Design review of a minibinder against a bacterial peptidyl-prolyl cis-trans isomerase

This site on a bacterial peptidyl-prolyl cis-trans isomerase asks a binder to match several kinds of chemistry at once. Valines and isoleucines on its strands lie among polar side chains, with short helical segments nearby and a glycine-rich loop that offers mostly backbone. The binder, a 64-residue miniprotein, meets this mixed surface with one helix.

Target sequence: MQIAKNSVVSFHYTLTDDNGQVLDSSQGREPLVYLQGVGQIVPGLEKVMEGRQVGDQFKVDVAPEEGYGVHHAELVQEVPREAFQGVEDIQPGMQFQGRGPQGVINVTVTKIENDTVHIDGNHPLAGQTLHFDVEITDVRQASEEELAHGHVHGEGGHDH

Starting binder sequence: GRVIVKKIEVKGVTHEFFYIKENGKKYFYVSYIKDGKYYEIPLEDALEFLFYIIQTLKLAIYNR

The predicted pose of the binder on its target:
Amino acid sequence: MQIAKNSVVSFHYTLTDDNGQVLDSSQGREPLVYLQGVGQIVPGLEKVMEGRQVGDQFKVDVAPEEGYGVHHAELVQEVPREAFQGVEDIQPGMQFQGRGPQGVINVTVTKIENDTVHIDGNHPLAGQTLHFDVEITDVRQASEEELAHGHVHGEGGHDH
Amino acid sequence: GRVIVKKIEVKGVTHEFFYIKENGKKYFYVSYIKDGKYYEIPLEDALEFLFYIIQTLKLAIYNR
């Protein structure tokens, strides 16, 4: 069976950056399971899944525009440290979750300089080319219930 | 008075982010004019103000 719209696809992957550093991997875990055609995985990966079948192994490089997005410098803000009063020992790499006009957002502290904290509202992988190594392990038709709800049944379904 | 921190335009509507300092305490707001009416939304603290700014910037970028 070849992957098409409304296929339920199971696959193993290793995701690396431009330096070969592993960012994420399904090795030693259950395969990732997703519904083809609804944007549950990054667009650049979903595009190359079309027409694949069980046992296929391949590599794909996904540009930021088809991955987690380009990095927008406007989403990097410099704020007074006083805005984080009550947060002890604030450090680069810390993530904060807050509410905005359209729901919850996440920001990452990138730098602390004098009395200024630099935060970044971009996705942590924004601006990165994503290097996937993929193995297709299962392909089946989605059930009527899965199509009606727009998600797969069972454990291991996640976005990438 | 009013201290304006940032102005962000989203689909032709300018959102003005400011605070008022009174007795050593800052009170944060976002304001805008839509369909000829003035809106002013109080925000709880400096962190909510910051997150509101960031999400409004995201709206400006992705809903141009």

All structures and changes in binding described here are computed predictions, with no laboratory measurement behind them. Each candidate makes one mutation in the working design, the best binder up to that point, and is compared with it.

The first candidate is I54->Y. Binder I54 sits midway along the contact face of the helix, against I105, V107 and I119 on the target's strands. The mutation is predicted to be strongly deleterious. The complex cannot be modelled reliably, so the tyrosine has no contacts to interpret. A plausible reason is that a rigid ring with a polar tip fits this aliphatic patch less well than a compact branched side chain. I54 stays.

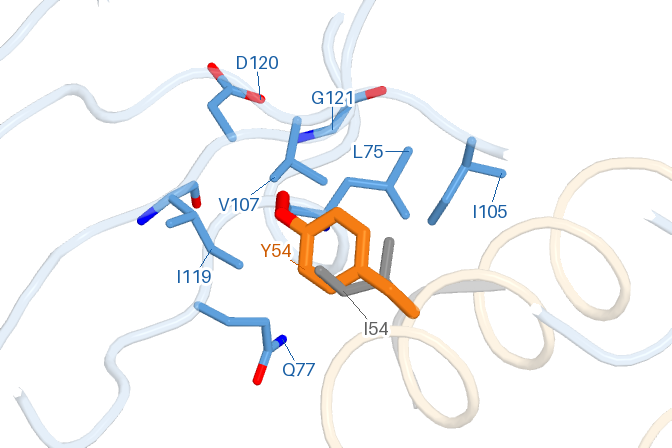
I54->Y near target I105, V107 and I119, with the old side chain in gray, the new one in orange and target residues in blue. These views use one predicted model apiece and draw its polar contacts as dashes; the discussion ignores those that don't recur across predictions.

E48->D shortens an acidic binder residue that only grazes target R99. It is predicted to be neutral. The aspartate makes no lasting contact with the target, which suggests that the glutamate contributes little despite the opposite charge nearby. The working design keeps E48.

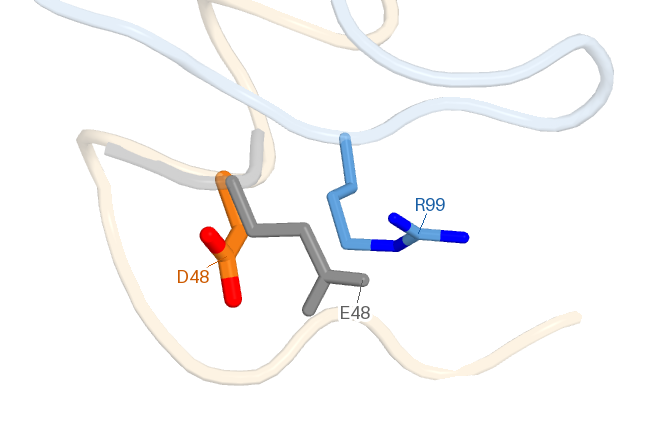
E48->D beside target R99.

L59->V puts a smaller, beta-branched side chain where the binder's leucine rests against Q102 in the target's glycine-rich loop. Predicted affinity is essentially unchanged. Valine still reaches Q102, and binder K58 adds a contact with target I105. The full length of leucine seems unnecessary, but with no gain the mutation is set aside.

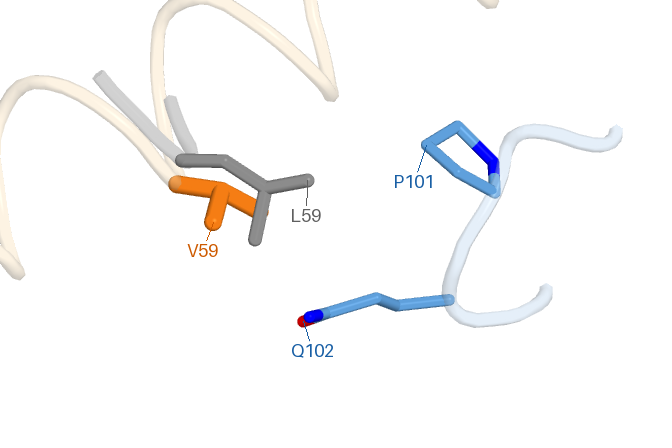
L59->V with target P101 and Q102.

Near the end of the helix, binder I61 lies against target H72, E74 and L75. The candidate carrying I61->H comes out behind in the prediction. Its placement on the target is too uncertain to read contacts from, though the flat, more polar imidazole may be a poor substitute for an aliphatic group beside L75. I61 is retained.

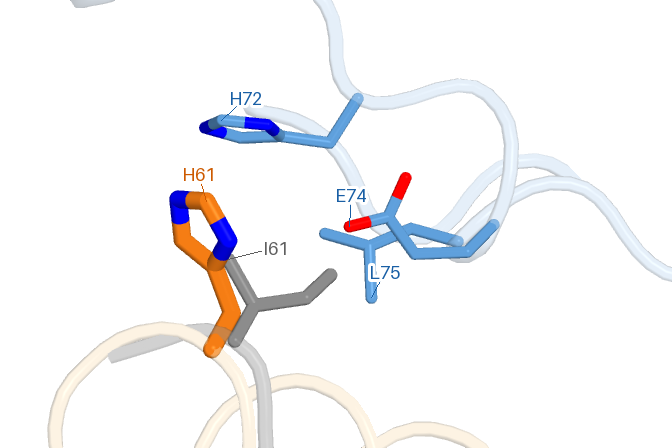
I61->H among target H72, E74 and L75.

I61->R replaces the same isoleucine, next to target H72, L75 and the acidic E74, with a long, positively charged side chain. Predicted affinity is much lower, and again no dependable binding geometry emerges. Arginine could in principle pair with E74, but the result suggests that nonpolar packing matters more here than a possible salt bridge. The starting sequence remains the working design.

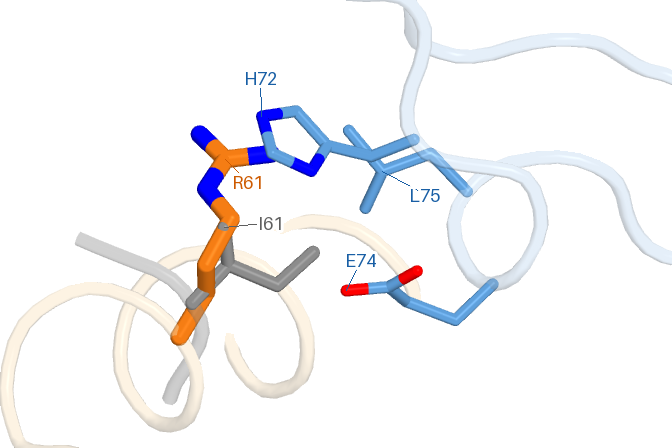
I61->R among target H72, E74 and L75.

Y52->W enlarges a binder aromatic whose only partner is P101 in the target's loop. This mutation is predicted to be strongly beneficial. Tryptophan covers target G100 as well as P101 and forms a hydrogen bond to the backbone of R99. The broad indole probably suits a stretch where glycine leaves the main chain exposed, offering both a flat face and an NH donor. The gain comes even though binder F51 loses touch with target F96, binder I54 with target I119, and binder Q55 gives up its hydrogen bond to the backbone of target G103. W52 enters the working design.

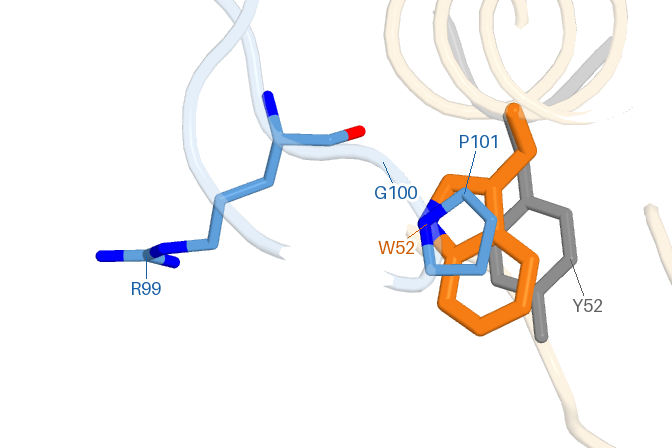
Y52->W alongside target R99, G100 and P101.

On that background, L59->F places an aromatic ring where the binder's leucine meets target Q102. The candidate comes out level in the prediction. Phenylalanine keeps the Q102 contact, while binder R64 gains a salt bridge with target E74 and binder W52 loses its hydrogen bond to target R99. These shifts may offset each other, or each may matter little. L59 stays.

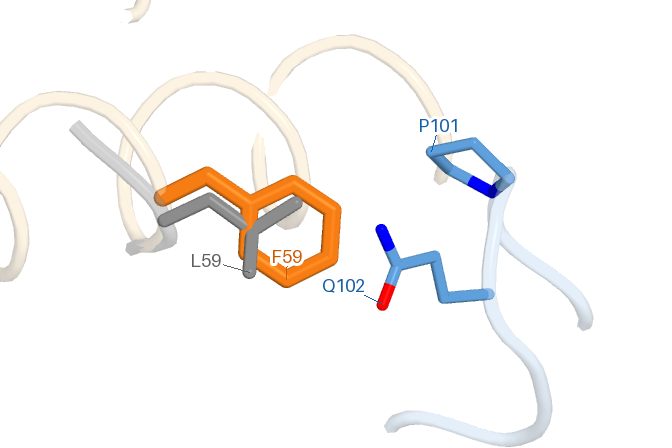
L59->F with target P101 and Q102.

L47->A trims a residue early in the binder's contact face, where leucine leans on A83 and F84 in a target helix. The change is predicted to be deleterious. Alanine just brushes A83 and no longer reaches F84, so lost hydrophobic contact is the likely cost. The leucine is kept.

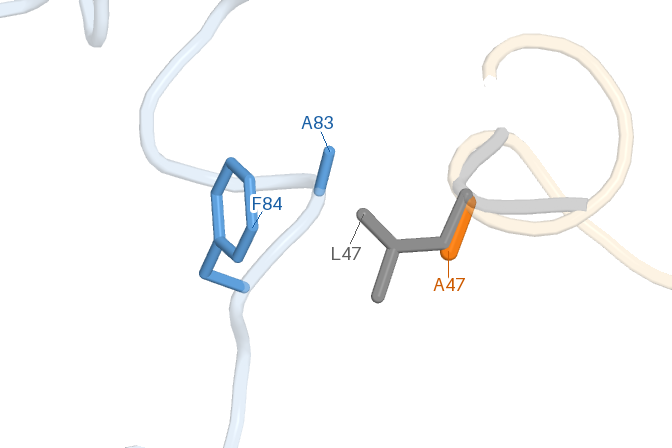
L47->A next to target A83 and F84.

One turn along, binder L50 touches Q77, V79 and I119 on the target's strands. With L50->F, the candidate comes out ahead in the prediction. The phenylalanine lies against target V79 and P80, and its neighbors adjust: binder I53 now meets target Q77, while binder I54 regains target I119 and lets go of V107. Aromatic rings often pack well on proline, which may explain the gain, although the resettling of nearby side chains could also contribute. F50 joins W52 in the working design.

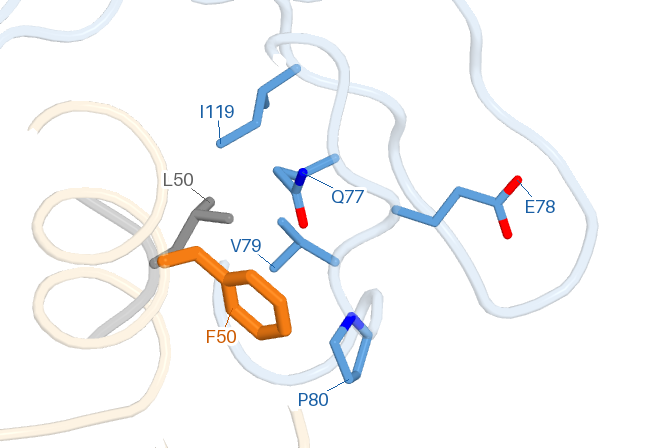
L50->F with target Q77, V79, P80 and I119.

K58->Q removes the charge from a binder residue that contacts target L75 and G121 and hydrogen bonds to the G121 backbone. The predicted effect is neutral. Glutamine preserves the hydrogen bond and the L75 contact, and binder F51, I54 and Y62 pick up target I119, V107 and H72, respectively. A long hydrogen bond donor appears to be enough here, charged or not. The working design keeps K58.

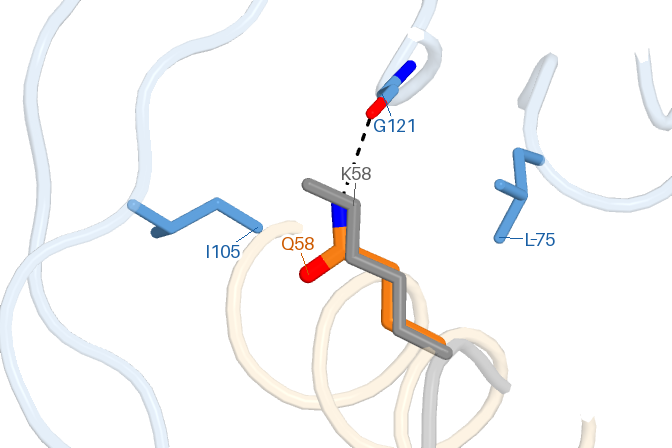
K58->Q near target L75, I105 and G121.

L59->Q makes the binder's leucine beside target Q102 polar. Predicted affinity stays about the same. The new glutamine both touches Q102 and hydrogen bonds to it, but such a bond may do little more than replace those each amide would make with water. With valine, phenylalanine and glutamine all matching leucine, this position looks permissive, and it is left as it is.

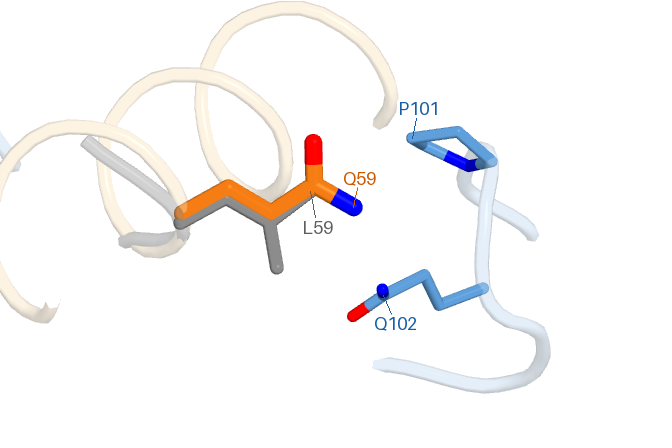
L59->Q with target P101 and Q102.

L47->F adds bulk to the binder where leucine contacts target A83 and F84. It is predicted to be neutral. The ring keeps F84 and trades A83 for target F96 and Q97, and binder F51 also reaches F96. Taken with the alanine result, this suggests that the position needs a sizeable hydrophobic group but accepts more than one shape. L47 remains.

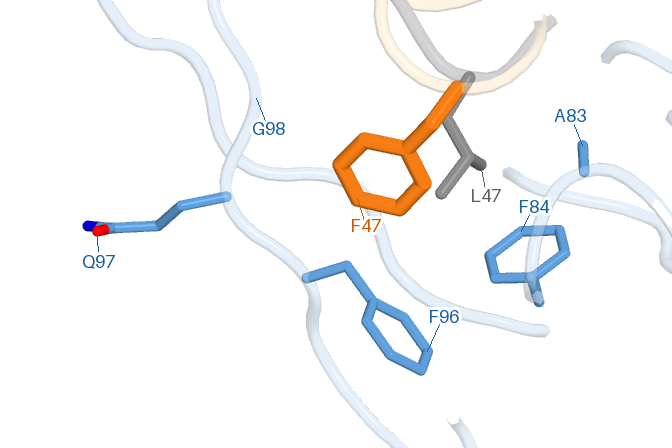
L47->F among target A83, F84, F96 and Q97.

I54->W brings the largest side chain to the center of the binder's contact face, where isoleucine now touches target Q77, I105 and I119. The candidate comes out behind in the prediction. Tryptophan contacts target L75, Q77, V79, V107 and I119 and hydrogen bonds to the L75 backbone, but leaves I105. Elsewhere, binder K26 forms a salt bridge with target E82, binder F51 meets target F96, and binder K58 loses its packing against target G121. These extensive contacts do not explain the decline; perhaps the bulky ring keeps the helix from seating as well. I54 is retained.

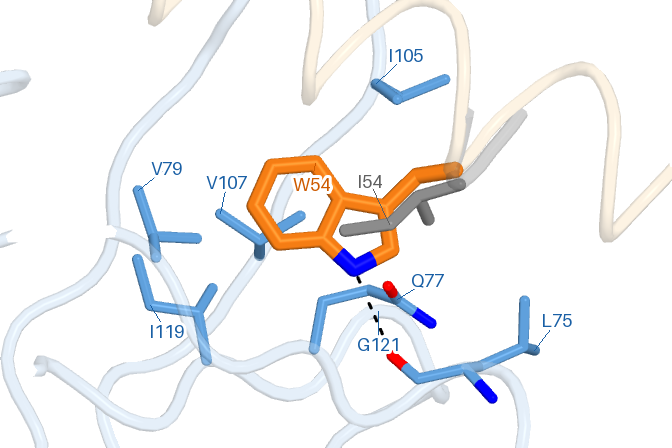
I54->W surrounded by target L75, Q77, V79, I105, V107 and I119.

T56->I swaps a small polar binder residue, in only glancing contact with target P101, for a larger nonpolar one. Predicted affinity hardly moves. Isoleucine does settle against P101, but binder W52 already covers that proline, so further contact may add little. The mutation is not carried forward.

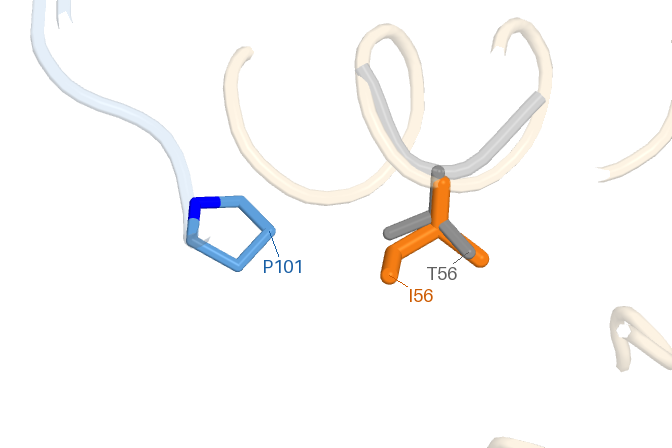
T56->I beside target P101.

I54->D puts a short acidic side chain in place of the binder isoleucine that lies on target Q77, I105 and I119. It is predicted to be strongly deleterious. Aspartate holds on to I105 alone. A new hydrogen bond from the backbone of binder F50 to target Q77, and a contact between binder Y62 and target H72, do not compensate. The likely penalty is lost packing together with a charge placed against nonpolar surface. Since both aromatics also fall behind, the position seems to select for shape as well as hydrophobicity, and I54 stays.

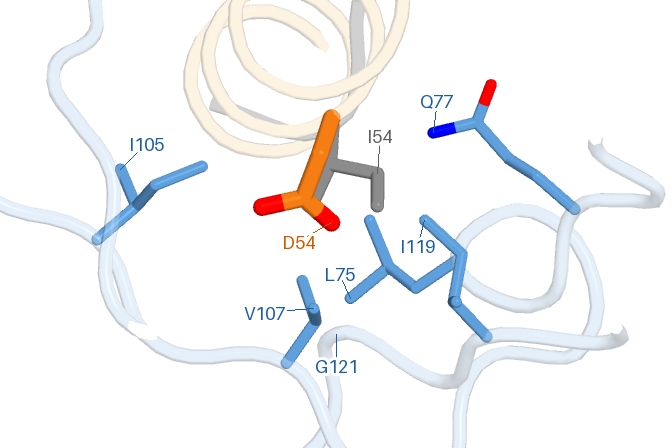
I54->D near target Q77, I105, V107 and I119.

Q55->H alters a binder residue that runs along target G100, P101, Q102 and I105 and hydrogen bonds to the Q102 backbone. The candidate comes out even in the prediction. Histidine keeps those neighbors and adds target G103, but lacks the hydrogen bond. Filling the space beside the loop may matter more than that particular bond. Q55 is kept.

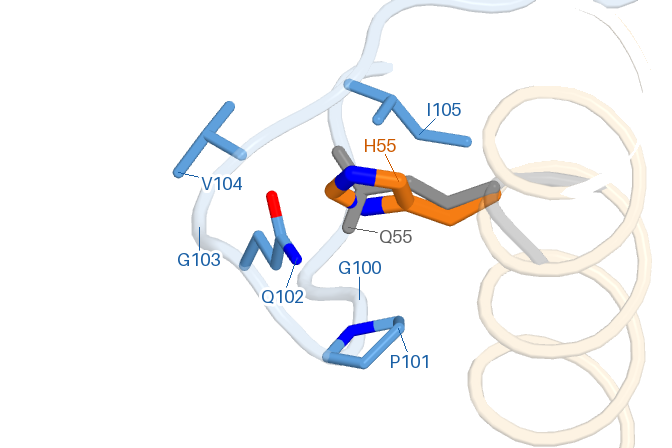
Q55->H along target G100, P101, Q102, G103 and I105.

The best design overall carries Y52->W and L50->F. It comes out far ahead of the starting design in the prediction, and its interface is modelled with confidence.

Its sequence: GRVIVKKIEVKGVTHEFFYIKENGKKYFYVSYIKDGKYYEIPLEDALEFFFWIIQTLKLAIYNR

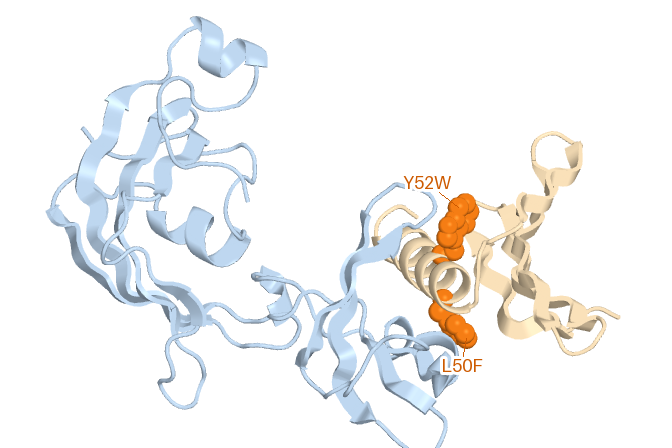
The whole complex, with the target in pale blue, the binder in pale orange and the side chains introduced by L50->F and Y52->W as orange spheres.

For this target, the predictions favor a helix with a compact aliphatic residue at its center and aromatics nearby. On the binder, that means isoleucine at 54 against target I105 and I119, tryptophan at 52 on the target loop from R99 to P101, and phenylalanine at 50 on target V79 and P80. Both ends of the contact face are best kept hydrophobic, with leucine or phenylalanine at 47 beside target F84 and isoleucine at 61 beside target L75. Binder F51 also lies across the target's strands, though no candidate tests its contribution.

The predictions leave more freedom elsewhere on the binder: glutamine or histidine at 55, lysine or glutamine at 58, and any of the residues tried at 48, 56 and 59. They disfavor an aromatic or aspartate at 54, histidine or arginine at 61, and alanine at 47. Extra contacts or hydrogen bonds do not by themselves raise predicted affinity, which appears to depend more on how well each side chain's shape and polarity match the surface beneath it.